# Tuning an antibody against a Clostridium helix-turn-helix regulator

The target is a helix-turn-helix transcriptional regulator from Clostridium.

Target sequence: MVEFEYMIERGIHMTSVLGENIKKIRLERNFTIQQLSELANVGKATISQIENGNRRSLRSETVEKIACALNVTTDDLFSSKTDKEYIVSDLLETIDFILQDDEIAIDNIALNQNEKAQFRFAVELAIATIRNNRK

Starting antibody Fv, with each chain numbered sequentially: VH: QVQLVQSGAEVKKPGASVKVSCKGSGYTFTEYYIHWVRQAPGQRLEWIGEIDFQSGGTKYNQKFKGRVTLTVDISASTAYMELSSLRSEDTAVYYCARQDVGDPSENGWIWGQGTLVTVSS VL: DVVMTQSPLSLPVTPGEPASISCRSSQSLLESSGEDELNWYLQKPGQSPQLLIYGVDFRDQGVPDRFSGSGSGTDFTLKISRVEAEDVGVYYCMQEGRDSSTFGQGTKVEIK

Co-folded model of the target and the binder:
Amino acid sequence: MVEFEYMIERGIHMTSVLGENIKKIRLERNFTIQQLSELANVGKATISQIENGNRRSLRSETVEKIACALNVTTDDLFSSKTDKEYIVSDLLETIDFILQDDEIAIDNIALNQNEKAQFRFAVELAIATIRNNRK
Amino acid sequence: QVQLVQSGAEVKKPGASVKVSCKGSGYTFTEYYIHWVRQAPGQRLEWIGEIDFQSGGTKYNQKFKGRVTLTVDISASTAYMELSSLRSEDTAVYYCARQDVGDPSENGWIWGQGTLVTVSS
Amino acid sequence: DVVMTQSPLSLPVTPGEPASISCRSSQSLLESSGEDELNWYLQKPGQSPQLLIYGVDFRDQGVPDRFSGSGSGTDFTLKISRVEAEDVGVYYCMQEGRDSSTFGQGTKVEIK
């Protein structure tokens, strides 16, 4: 958490789910960035940028080329091992679920534990006000 | 910090060859490429080609294909560009430039100081 | 081959004024690399080129925010919101393709 926050403050970009999956699968296939570039017909700078977080998204056509080259689906490239299913039945439980995500951010800066606690307290206060006004 | 130091100026006659060296300092294990770019006096930058420093794989501007050869010496951290059958229009400053891939701190090319090659009769 | 055409080729400016440089490719850069891999370099007098903008609109670290890039496909623009004396030099766009890289002609920015 602190190390991630520090890297963001120094202008170092966090990787995206797309970039992490591309890198993971590329390495599983034993491809260099140049080899994936050739196979996908995508520039090596683009692959480097998406893998290292300097670019966080790609055009759908580019994602399809890379998925085809890696012999996976485009859905596989967007899969997160922390797939979340929401049970939207209680607001505070939903907020607690969202705050468990270490990547949750404001202005592209991930929340630290103190900021998460501050946000949660503000939500609790808002809920109390709503309950009080209903009386 | 990566730095590229190129070999000194050359004066050649038409028909000769020139071999320019580009030595890197600052050691890394990342995948990287050395590009070669020239600039004739008062002219635009012109990409000559690139070499994958680890594999030796090359790509060339078709304008120079058949006259240019890019090589590397991994143990010396040095890339070379050899241009043959020199003509007076090959008079230019020749740059090498390093492109690191996969490194979040490197977003573009790091350039050498340039090597003046003069072709005159 | 992708041809990059810059406009204007010479751009005299008064310090504090904005400047705008156009770069046009002969074909969509999406065909060359899948994304718009368009960089902007500044070559100051007597120096090697240095990166300003990569990937159309991403400023390199340490580049002042008065520099901005925009565009897509075949048409790209570099803007300097307020030109300063240290901004003089020749600006080049460059497309970085899968098989080759190509520079524009350069735009000489100078104080008038």
């Amino acid at each position: 958490m602190v190390e991630f926050e520090y890297m963001i403050e120094r202008g170092i970009h966090m990787t995206s789910v797309l970039g992490e999956n591309i890198k993971k699968i590329r390495l599983e296939r034993n491809f260099t960035i140049q080899q994936l570039s050739e196979l996908a017909n995508v520039g090596k700078a683009t692959i480097s940028q998406i893998e290292n977080g300097n670019r966080r998204s790609l055009r759908s056509e580019t994602v399809e080329k890379i998925a085809c080259a890696l012999n996976v689906t485009t859905d596989d490239l967007f899969s997160s091992k922390t797939d979340k299913e929401y049970i939207v039945s209680d607001l505070l439980e939903t907020i607690d679920f969202i705050l468990q995500d270490d990547e949750i951010a404001i202005d592209n800066i991930a929340l630290n534990q103190n900021e998460k606690a501050q946000f949660r307290f503000a939500v609790e206060l808002a809920i109390a006000t709503i309950r009080n006004n209903r009386k | 910090q990566v730095q590229l130091v190129q070999s000194g100026a050359e004066v050649k006659k038409p028909g000769a060859s020139v071999k320019v060296s580009c030595k890197g300092s600052g050691y890394t294990f990342t995948e990287y490429y050395i590009h070669w770019v020239r600039q004739a006096p008062g002219q635009r930058l012109e990409w000559i080609g690139e070499i994958d420093f680890q594999s030796g794989g090359t790509k060339y501007n078709q304008k120079f294909k058949g006259r240019v050869t890019l090589t590397v010496d991994i143990s010396a951290s040095t890339a070379y560009m050899e241009l043959s059958s020199l003509r007076s229009e090959d008079t230019a400053v020749y740059y090498c430039a390093r492109q690191d891939v996969g490194d979040p701190s490197e977003n573009g090319w790091i350039w050498g100081q340039g090597t003046l090659v003069t072709v005159s009769s | 081959d992708v041809v990059m055409t810059q406009s204007p080729l010479s751009l005299p400016v008064t310090p504090g004024e904005p400047a705008s440089i156009s770069c046009r490719s002969s074909q969509s850069l999406l065909e060359s690399s899948g994304e718009d891999e368009l960089n902007w370099y500044l070559q100051k007098p007597g120096q090697s080129p240095q990166l300003l903008i990569y990937g159309v609109d991403f400023r390199d670290q340490g580049v002042p925010d008065r520099f901005s890039g925009s565009g897509s496909g075949t048409d790209f623009t570099l803007k300097i919101s307020r030109v300063e004396a240290e901004d003089v030099g020749v600006y080049y766009c460059m497309q970085e393709g899968r098989d080759s890289s190509t520079f524009g002609q350069g735009t000489k920015v100078e104080i008038k």

All structures here, and all verdicts on whether a change helps binding, are computed rather than measured.

## 1. Heavy-chain G102->T + light-chain F58->L

Heavy-chain G102 hydrogen-bonds through its backbone to target S48, and light-chain F58 grazes target N54. What happens when the first gains a side chain and the second loses its ring?

Result: By the model, this variant is more likely to bind, so it becomes the parent on which further changes are made. Both new residues touch the target only lightly. The backbone bond to target S48 now comes from heavy-chain V101, while heavy-chain Y33 loses its hydrogen bond to target Q34. Threonine may steady the loop, though neither change is tested alone.

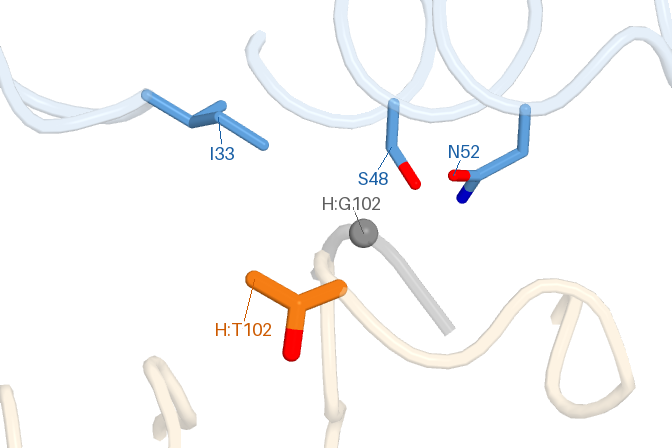
Heavy-chain G102->T, with the old residue in gray, the new in orange, and target I33, S48 and N52 in blue. Each close-up shows one of several predicted models, with close polar atoms joined by dashes; the text counts only contacts that most of the models share.

## 2. Light-chain E35->Y + R98->L

Light-chain E35 forms a salt bridge with target R55 and hydrogen-bonds to target T62 and the R59 backbone. Light-chain R98 bonds to target N41 and rests against V42. Can uncharged residues do these jobs?

Result: The model finds binding less likely, and the parent stays. The tyrosine hydrogen-bonds to target R55 but gives up the glutamate's salt bridge and other bonds. The leucine lies against target N41 and V42 without a hydrogen bond. Losing the glutamate's network is a plausible cost.

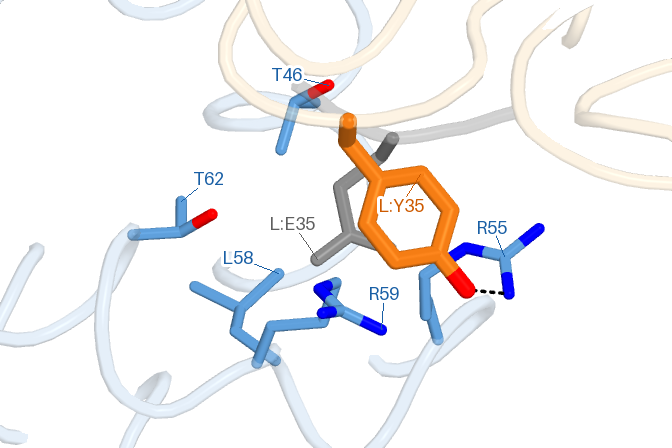
Light-chain E35->Y beside target T46, R55, L58, R59 and T62.

## 3. Heavy-chain V101->L + N107->H

In CDR-H3, heavy-chain V101 sits against target I33 and K44, with a backbone bond to S48. Heavy-chain N107 hydrogen-bonds to target N54. How do larger residues fare?

Result: The variant is about as likely to bind, by the model, and is not carried forward. The leucine adds a backbone bond to target N52, while the histidine only brushes N54. Gains and losses appear to cancel.

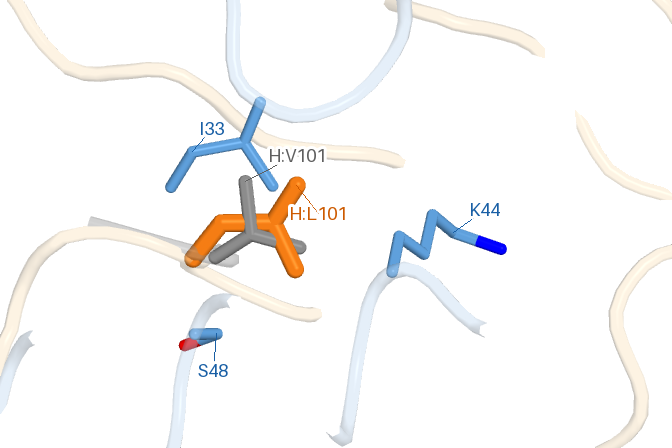
Heavy-chain V101->L with target I33, K44 and S48.

## 4. Heavy-chain Y33->W + light-chain E35->Q

Heavy-chain Y33 lies against target Q34 and K44, and light-chain E35 pairs with target R55. What follows from a bigger ring and a neutral amide?

Result: Binding becomes less likely in the model, so the parent is kept. Tryptophan touches the same partners. Glutamine retains the hydrogen bonds to target R59 and T62 but cannot form the salt bridge. Charge may therefore matter here, although the bigger ring could also contribute.

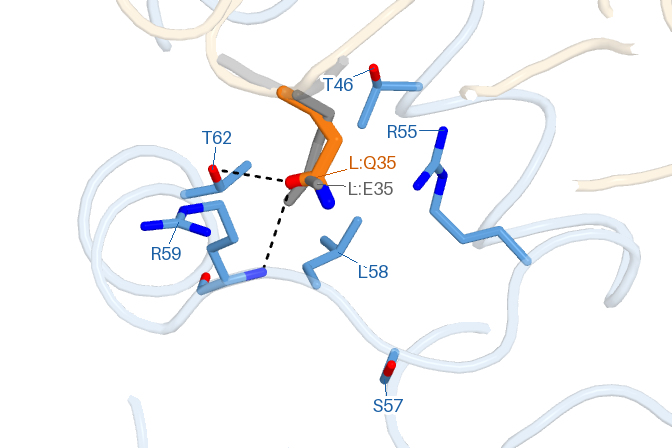
Light-chain E35->Q among target T46, R55, L58, R59 and T62.

## 5. Heavy-chain N107->D + light-chain E35->Y

Heavy-chain N107 bonds to target N54, while light-chain E35 links target R55, R59 and T62. What if the first gains a negative charge and the second loses one?

Result: The model rates this variant far less likely to bind, and it is dropped. It cannot be placed reliably on the target, so no contacts explain the fall. The same tyrosine appeared in variant 2, which casts suspicion on it without isolating it.

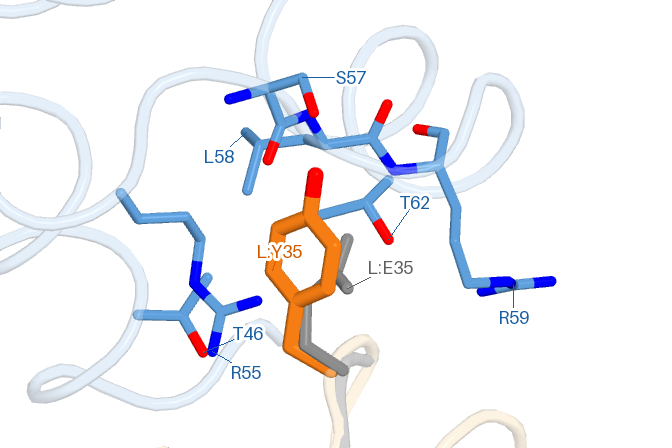
Light-chain E35->Y, laid onto the parent's pose, near target T46, R55, R59 and T62.

## 6. Heavy-chain P104->T + light-chain G34->Y + G55->W

Heavy-chain P104 touches target I12 and N52, and its backbone bonds to N54. Light-chain G34 makes a backbone bond to target T62, and light-chain G55 skims target R55. How does replacing the proline and both glycines play out?

Result: Binding is far less likely, by the model, and the parent stands. No dependable bound structure emerges. Large rings may not fit where glycines bring the loops close to the target.

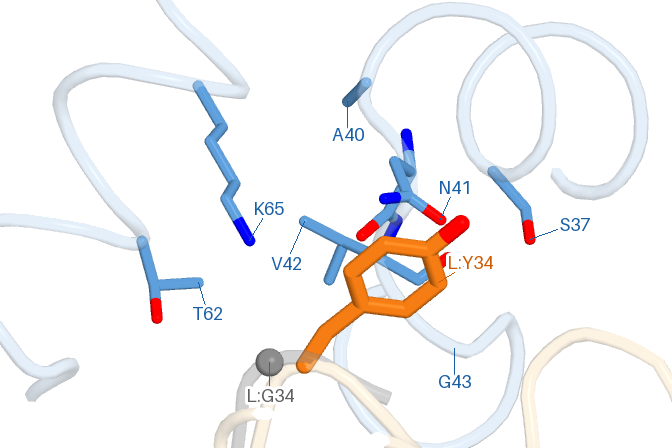
Light-chain G34->Y, laid onto the parent's pose, near target N41, V42, G43, T62 and K65.

## 7. Light-chain S33->R + Y54->R + L58->V

Light-chain S33 bonds backbone to backbone with target G43. Light-chain Y54, a framework residue, rests on target Q49 and N54, and light-chain L58 just reaches N54. What do two arginines and a valine do here?

Result: They leave the variant far less likely to bind in the model, and none is kept. Its position on the target is too uncertain to read contacts from. Added positive charge might be repelled by target K44 and R55.

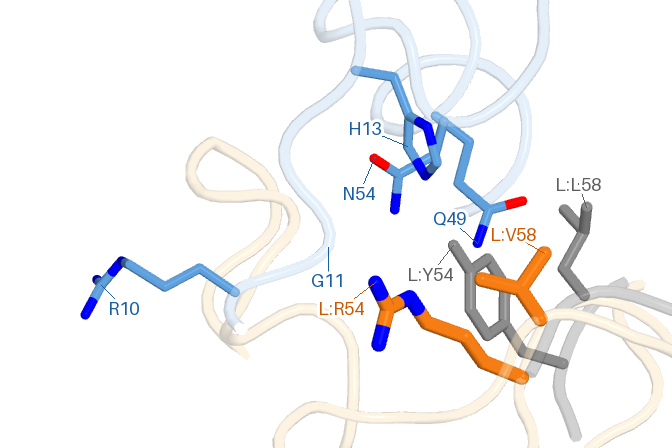
Light-chain Y54->R + L58->V with target R10, G11, H13, Q49 and N54.

## 8. Heavy-chain F29->S + light-chain R98->L

Heavy-chain F29, in CDR-H1, has no lasting target contact. Light-chain R98, in CDR-L3, touches target N41 and V42 and hydrogen-bonds to N41. What comes of shrinking both?

Result: This variant is more likely to bind, by the model, and becomes the parent. The serine makes no lasting contact, the leucine still covers target N41 and V42, and heavy-chain V101 gains a backbone bond to target N52. The arginine's hydrogen bond seems dispensable, suggesting that the tyrosine was the trouble in variant 2. Either change could account for the gain.

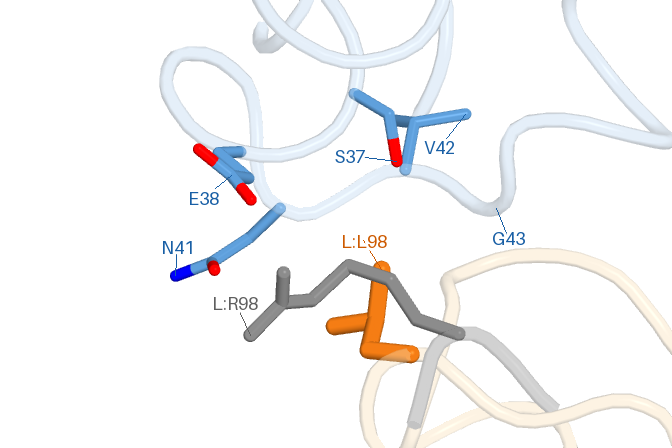
Light-chain R98->L beside target S37, E38, N41, V42 and G43.

## 9. Heavy-chain E50->Y + D103->T

Heavy-chain E50, in CDR-H2, forms a salt bridge with target K44, and heavy-chain D103 lightly touches target N52. What happens without these two acids?

Result: The model makes binding far less likely, and the parent remains. The antibody shifts on the target, both new residues make only glancing contact, and heavy-chain Y33 comes away from target Q34. The missing salt bridge may have helped hold the antibody in position.

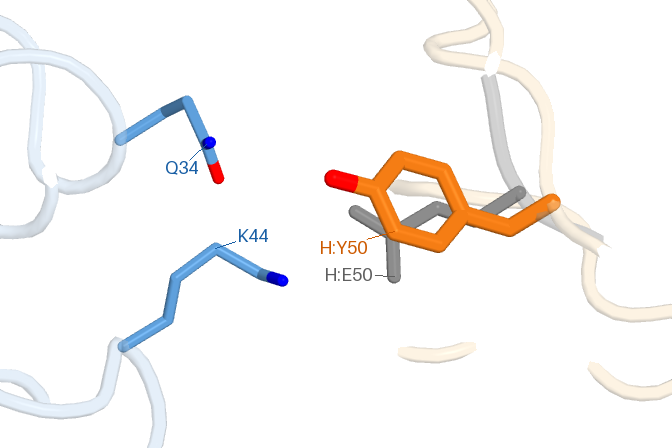
Heavy-chain E50->Y with target Q34 and K44.

## 10. Heavy-chain E50->Q + light-chain Y54->H + L98->I

Heavy-chain E50 pairs with target K44, light-chain Y54 meets target Q49 and N54, and light-chain L98 meets target N41 and V42. How do chemically related replacements compare?

Result: The variant is far less likely to bind, by the model, and is set aside. Glutamine hydrogen-bonds to target Q34 and K44, histidine bonds to target Q49 but leaves N54, and isoleucine keeps the leucine's partners. Together with variant 9, this suggests that target K44 prefers a charged partner.

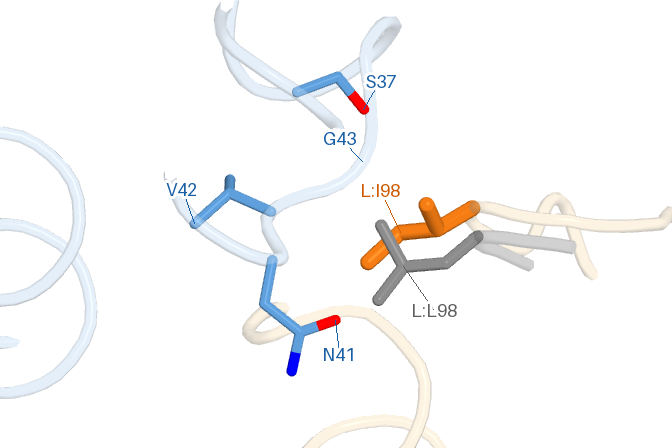
Light-chain L98->I near target S37, N41, V42 and G43.

## 11. Heavy-chain E31->I + T102->N

Heavy-chain E31 lies against target T32 and I33 and hydrogen-bonds to the backbone of I33 and Q34. Heavy-chain T102 grazes target N52. Do a hydrophobic residue and an amide suit these sites?

Result: By the model, the pair makes binding less likely, so the parent is unchanged. Isoleucine has no lasting contact, and asparagine only brushes target I33. The glutamate probably caps the start of a target helix, where free backbone NH groups need an acceptor that isoleucine lacks.

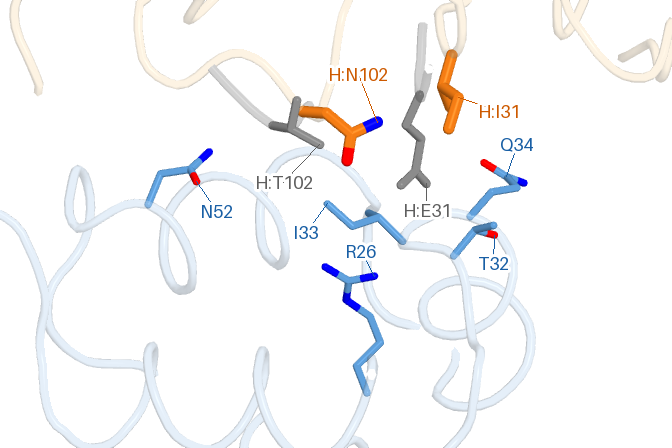
Heavy-chain E31->I + T102->N with target R26, T32, I33, Q34 and N52.

## 12. Heavy-chain Y33->Q + P104->Y + light-chain E37->M

Heavy-chain Y33 touches target Q34 and K44, and heavy-chain P104 engages target N52 and N54. Light-chain E37 hydrogen-bonds to target T46 and Q49 and pairs with R55. What does exchanging all three do?

Result: The modelled likelihood of binding falls sharply, and the variant is discarded. Glutamine keeps only target K44, while tyrosine bonds to target K23 instead of N54. Methionine rests on target A45 and T46 with none of the acid's polar bonds, a likely but unisolated cause.

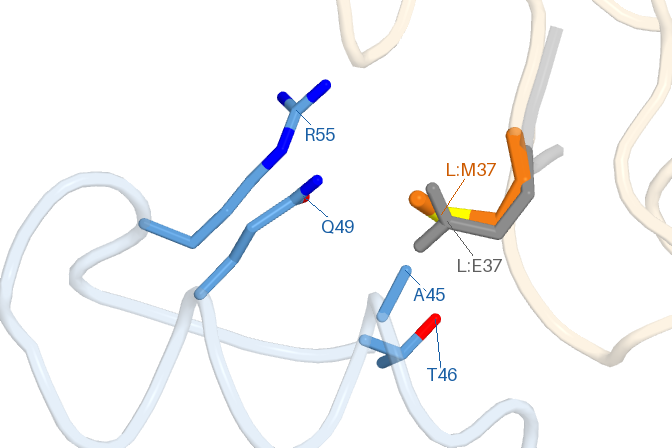
Light-chain E37->M beside target A45, T46, Q49 and R55.

## 13. Heavy-chain E31->Q + P104->A + light-chain G34->P

Heavy-chain E31 bonds to the target backbone at I33 and Q34. The backbones of heavy-chain P104 and light-chain G34 bond to target N54 and T62, respectively. What if the acid turns neutral, one loop loses a proline and another gains one?

Result: This combination is far less likely to bind in the model, and the parent holds. All those hydrogen bonds disappear. The new proline has no backbone NH to donate, and glutamine may suit the helix end less well than an acid.

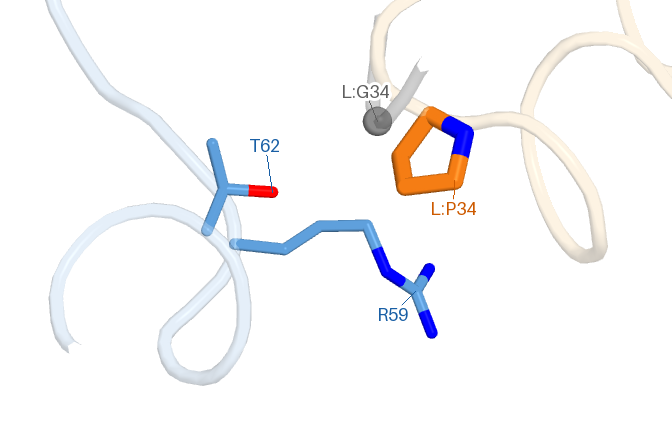
Light-chain G34->P near target R59 and T62, with the parent laid onto the variant's pose.

## 14. Heavy-chain K59->N + light-chain L98->Y

Heavy-chain K59 skims target Q34 and E38, while light-chain L98 sits against target N41 and V42. How do a shorter side chain and a bulkier one fare?

Result: The model judges binding far less likely, and neither change is retained. Neither new residue holds a target contact, and heavy-chain E31 loses part of its grip on target I33 and Q34. Tyrosine may be too broad for a site where arginine, leucine and isoleucine all made contact.

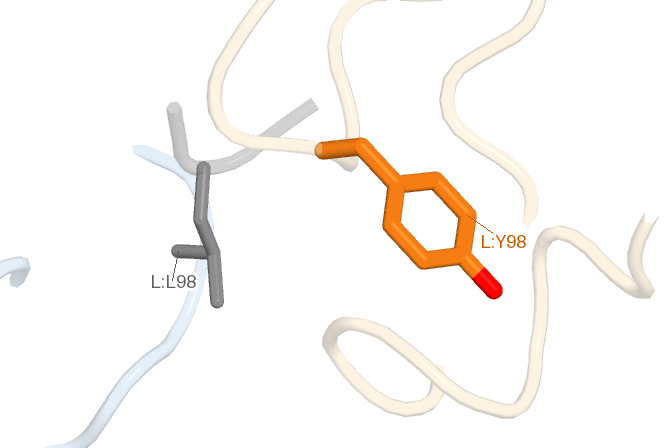
Light-chain L98->Y, with the parent laid onto the variant's pose.

## 15. Heavy-chain D52->S + light-chain Y54->K

Heavy-chain D52 has no stable target contact, and the ring of light-chain Y54 lies on target Q49 and N54. Can serine and lysine take their places?

Result: The variant is less likely to bind, by the model, leaving the parent in place. Serine just reaches target Q34, and lysine only grazes the ring's former partners. A flexible chain probably covers these amides less well than a flat ring.

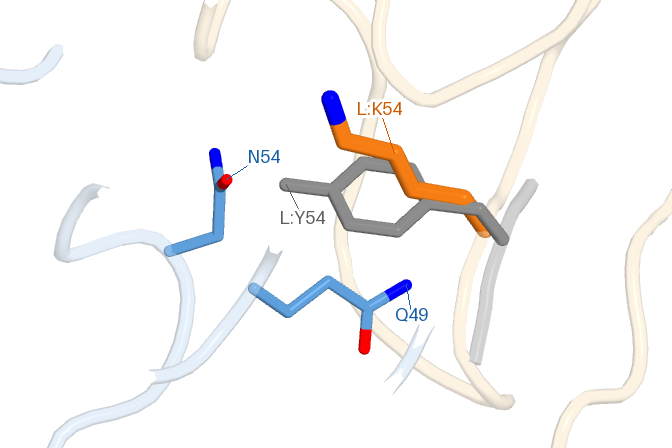
Light-chain Y54->K with target Q49 and N54.

## 16. Light-chain D36->T + Y54->R

Light-chain D36 lightly touches target R55, and light-chain Y54 covers target Q49 and N54. What is the effect of removing an acid and adding an arginine?

Result: Binding is far less likely in the model, so the parent continues. No trustworthy complex is predicted. As in variants 7 and 15, the ring goes and the antibody grows more positive, and either could hurt near target R55.

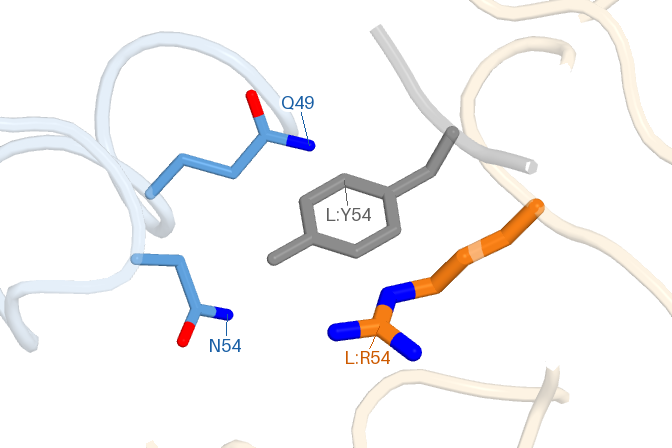
Light-chain Y54->R with target Q49 and N54.

## 17. Heavy-chain Y33->F + P104->S + light-chain E31->Q

Heavy-chain Y33 rests on target Q34 and K44. Heavy-chain P104 touches target N52 and bonds to N54, while light-chain E31 has no lasting contact. What follows from removing a hydroxyl, a proline and a charge?

Result: The model finds this variant more likely to bind, and it becomes the parent. Phenylalanine keeps the ring's contacts, and serine stays against target N52 without the bond to N54. Light-chain Y54 now bonds to target N54, light-chain L58 meets target Q49, and light-chain E96 forms a salt bridge with target K44. The benefit may come from these indirect adjustments, and no single change can be credited.

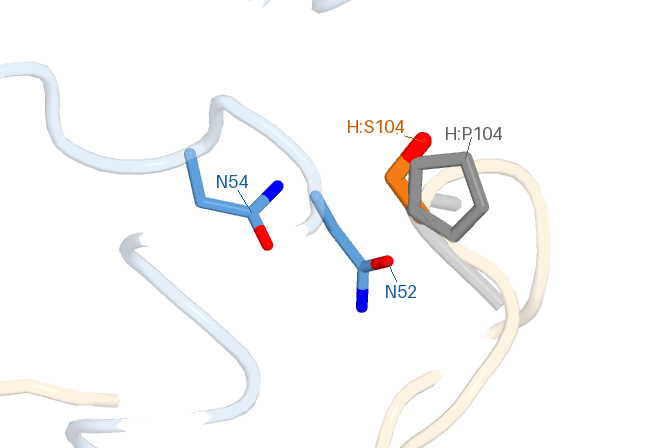
Heavy-chain P104->S beside target N52 and N54.

## What this target wants from a binder

Variant 17 is the best overall and, by the model, far more likely to bind than the start. It carries heavy-chain F29->S + Y33->F + G102->T + P104->S and light-chain E31->Q + F58->L + R98->L.

Final sequence: VH: QVQLVQSGAEVKKPGASVKVSCKGSGYTSTEYFIHWVRQAPGQRLEWIGEIDFQSGGTKYNQKFKGRVTLTVDISASTAYMELSSLRSEDTAVYYCARQDVTDSSENGWIWGQGTLVTVSS VL: DVVMTQSPLSLPVTPGEPASISCRSSQSLLQSSGEDELNWYLQKPGQSPQLLIYGVDLRDQGVPDRFSGSGSGTDFTLKISRVEAEDVGVYYCMQEGLDSSTFGQGTKVEIK

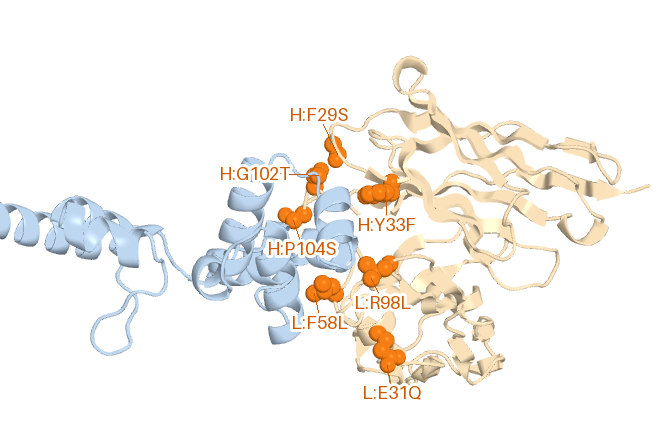
The final complex, with the target pale blue, the antibody pale orange and side chains that differ from the start as orange spheres.

Because changes came in groups, preferences at single positions are inferences. The predictions favor acids at heavy-chain E31 for the helix start at target I33 and Q34, and at heavy-chain E50 and light-chain E96 for target K44. They also favor light-chain E35 and E37, which hydrogen-bond to target R59, T62, T46 and Q49. Both paired with target R55 earlier, though light-chain D57 supplies that salt bridge in the final complex.

Around these acids, the model prefers a phenyl ring at heavy-chain 33, tyrosine at light-chain 54, and leucine at light-chain 58 and 98. Backbone bonds from heavy-chain V101 and light-chain S33, G34 and G55 also carry the interface, and those three light-chain residues seem best kept small.

The predictions argue against neutralizing the contacting acids, putting a positive charge at light-chain 54, replacing those glycines with bulky residues or proline, and placing tyrosine at light-chain 98.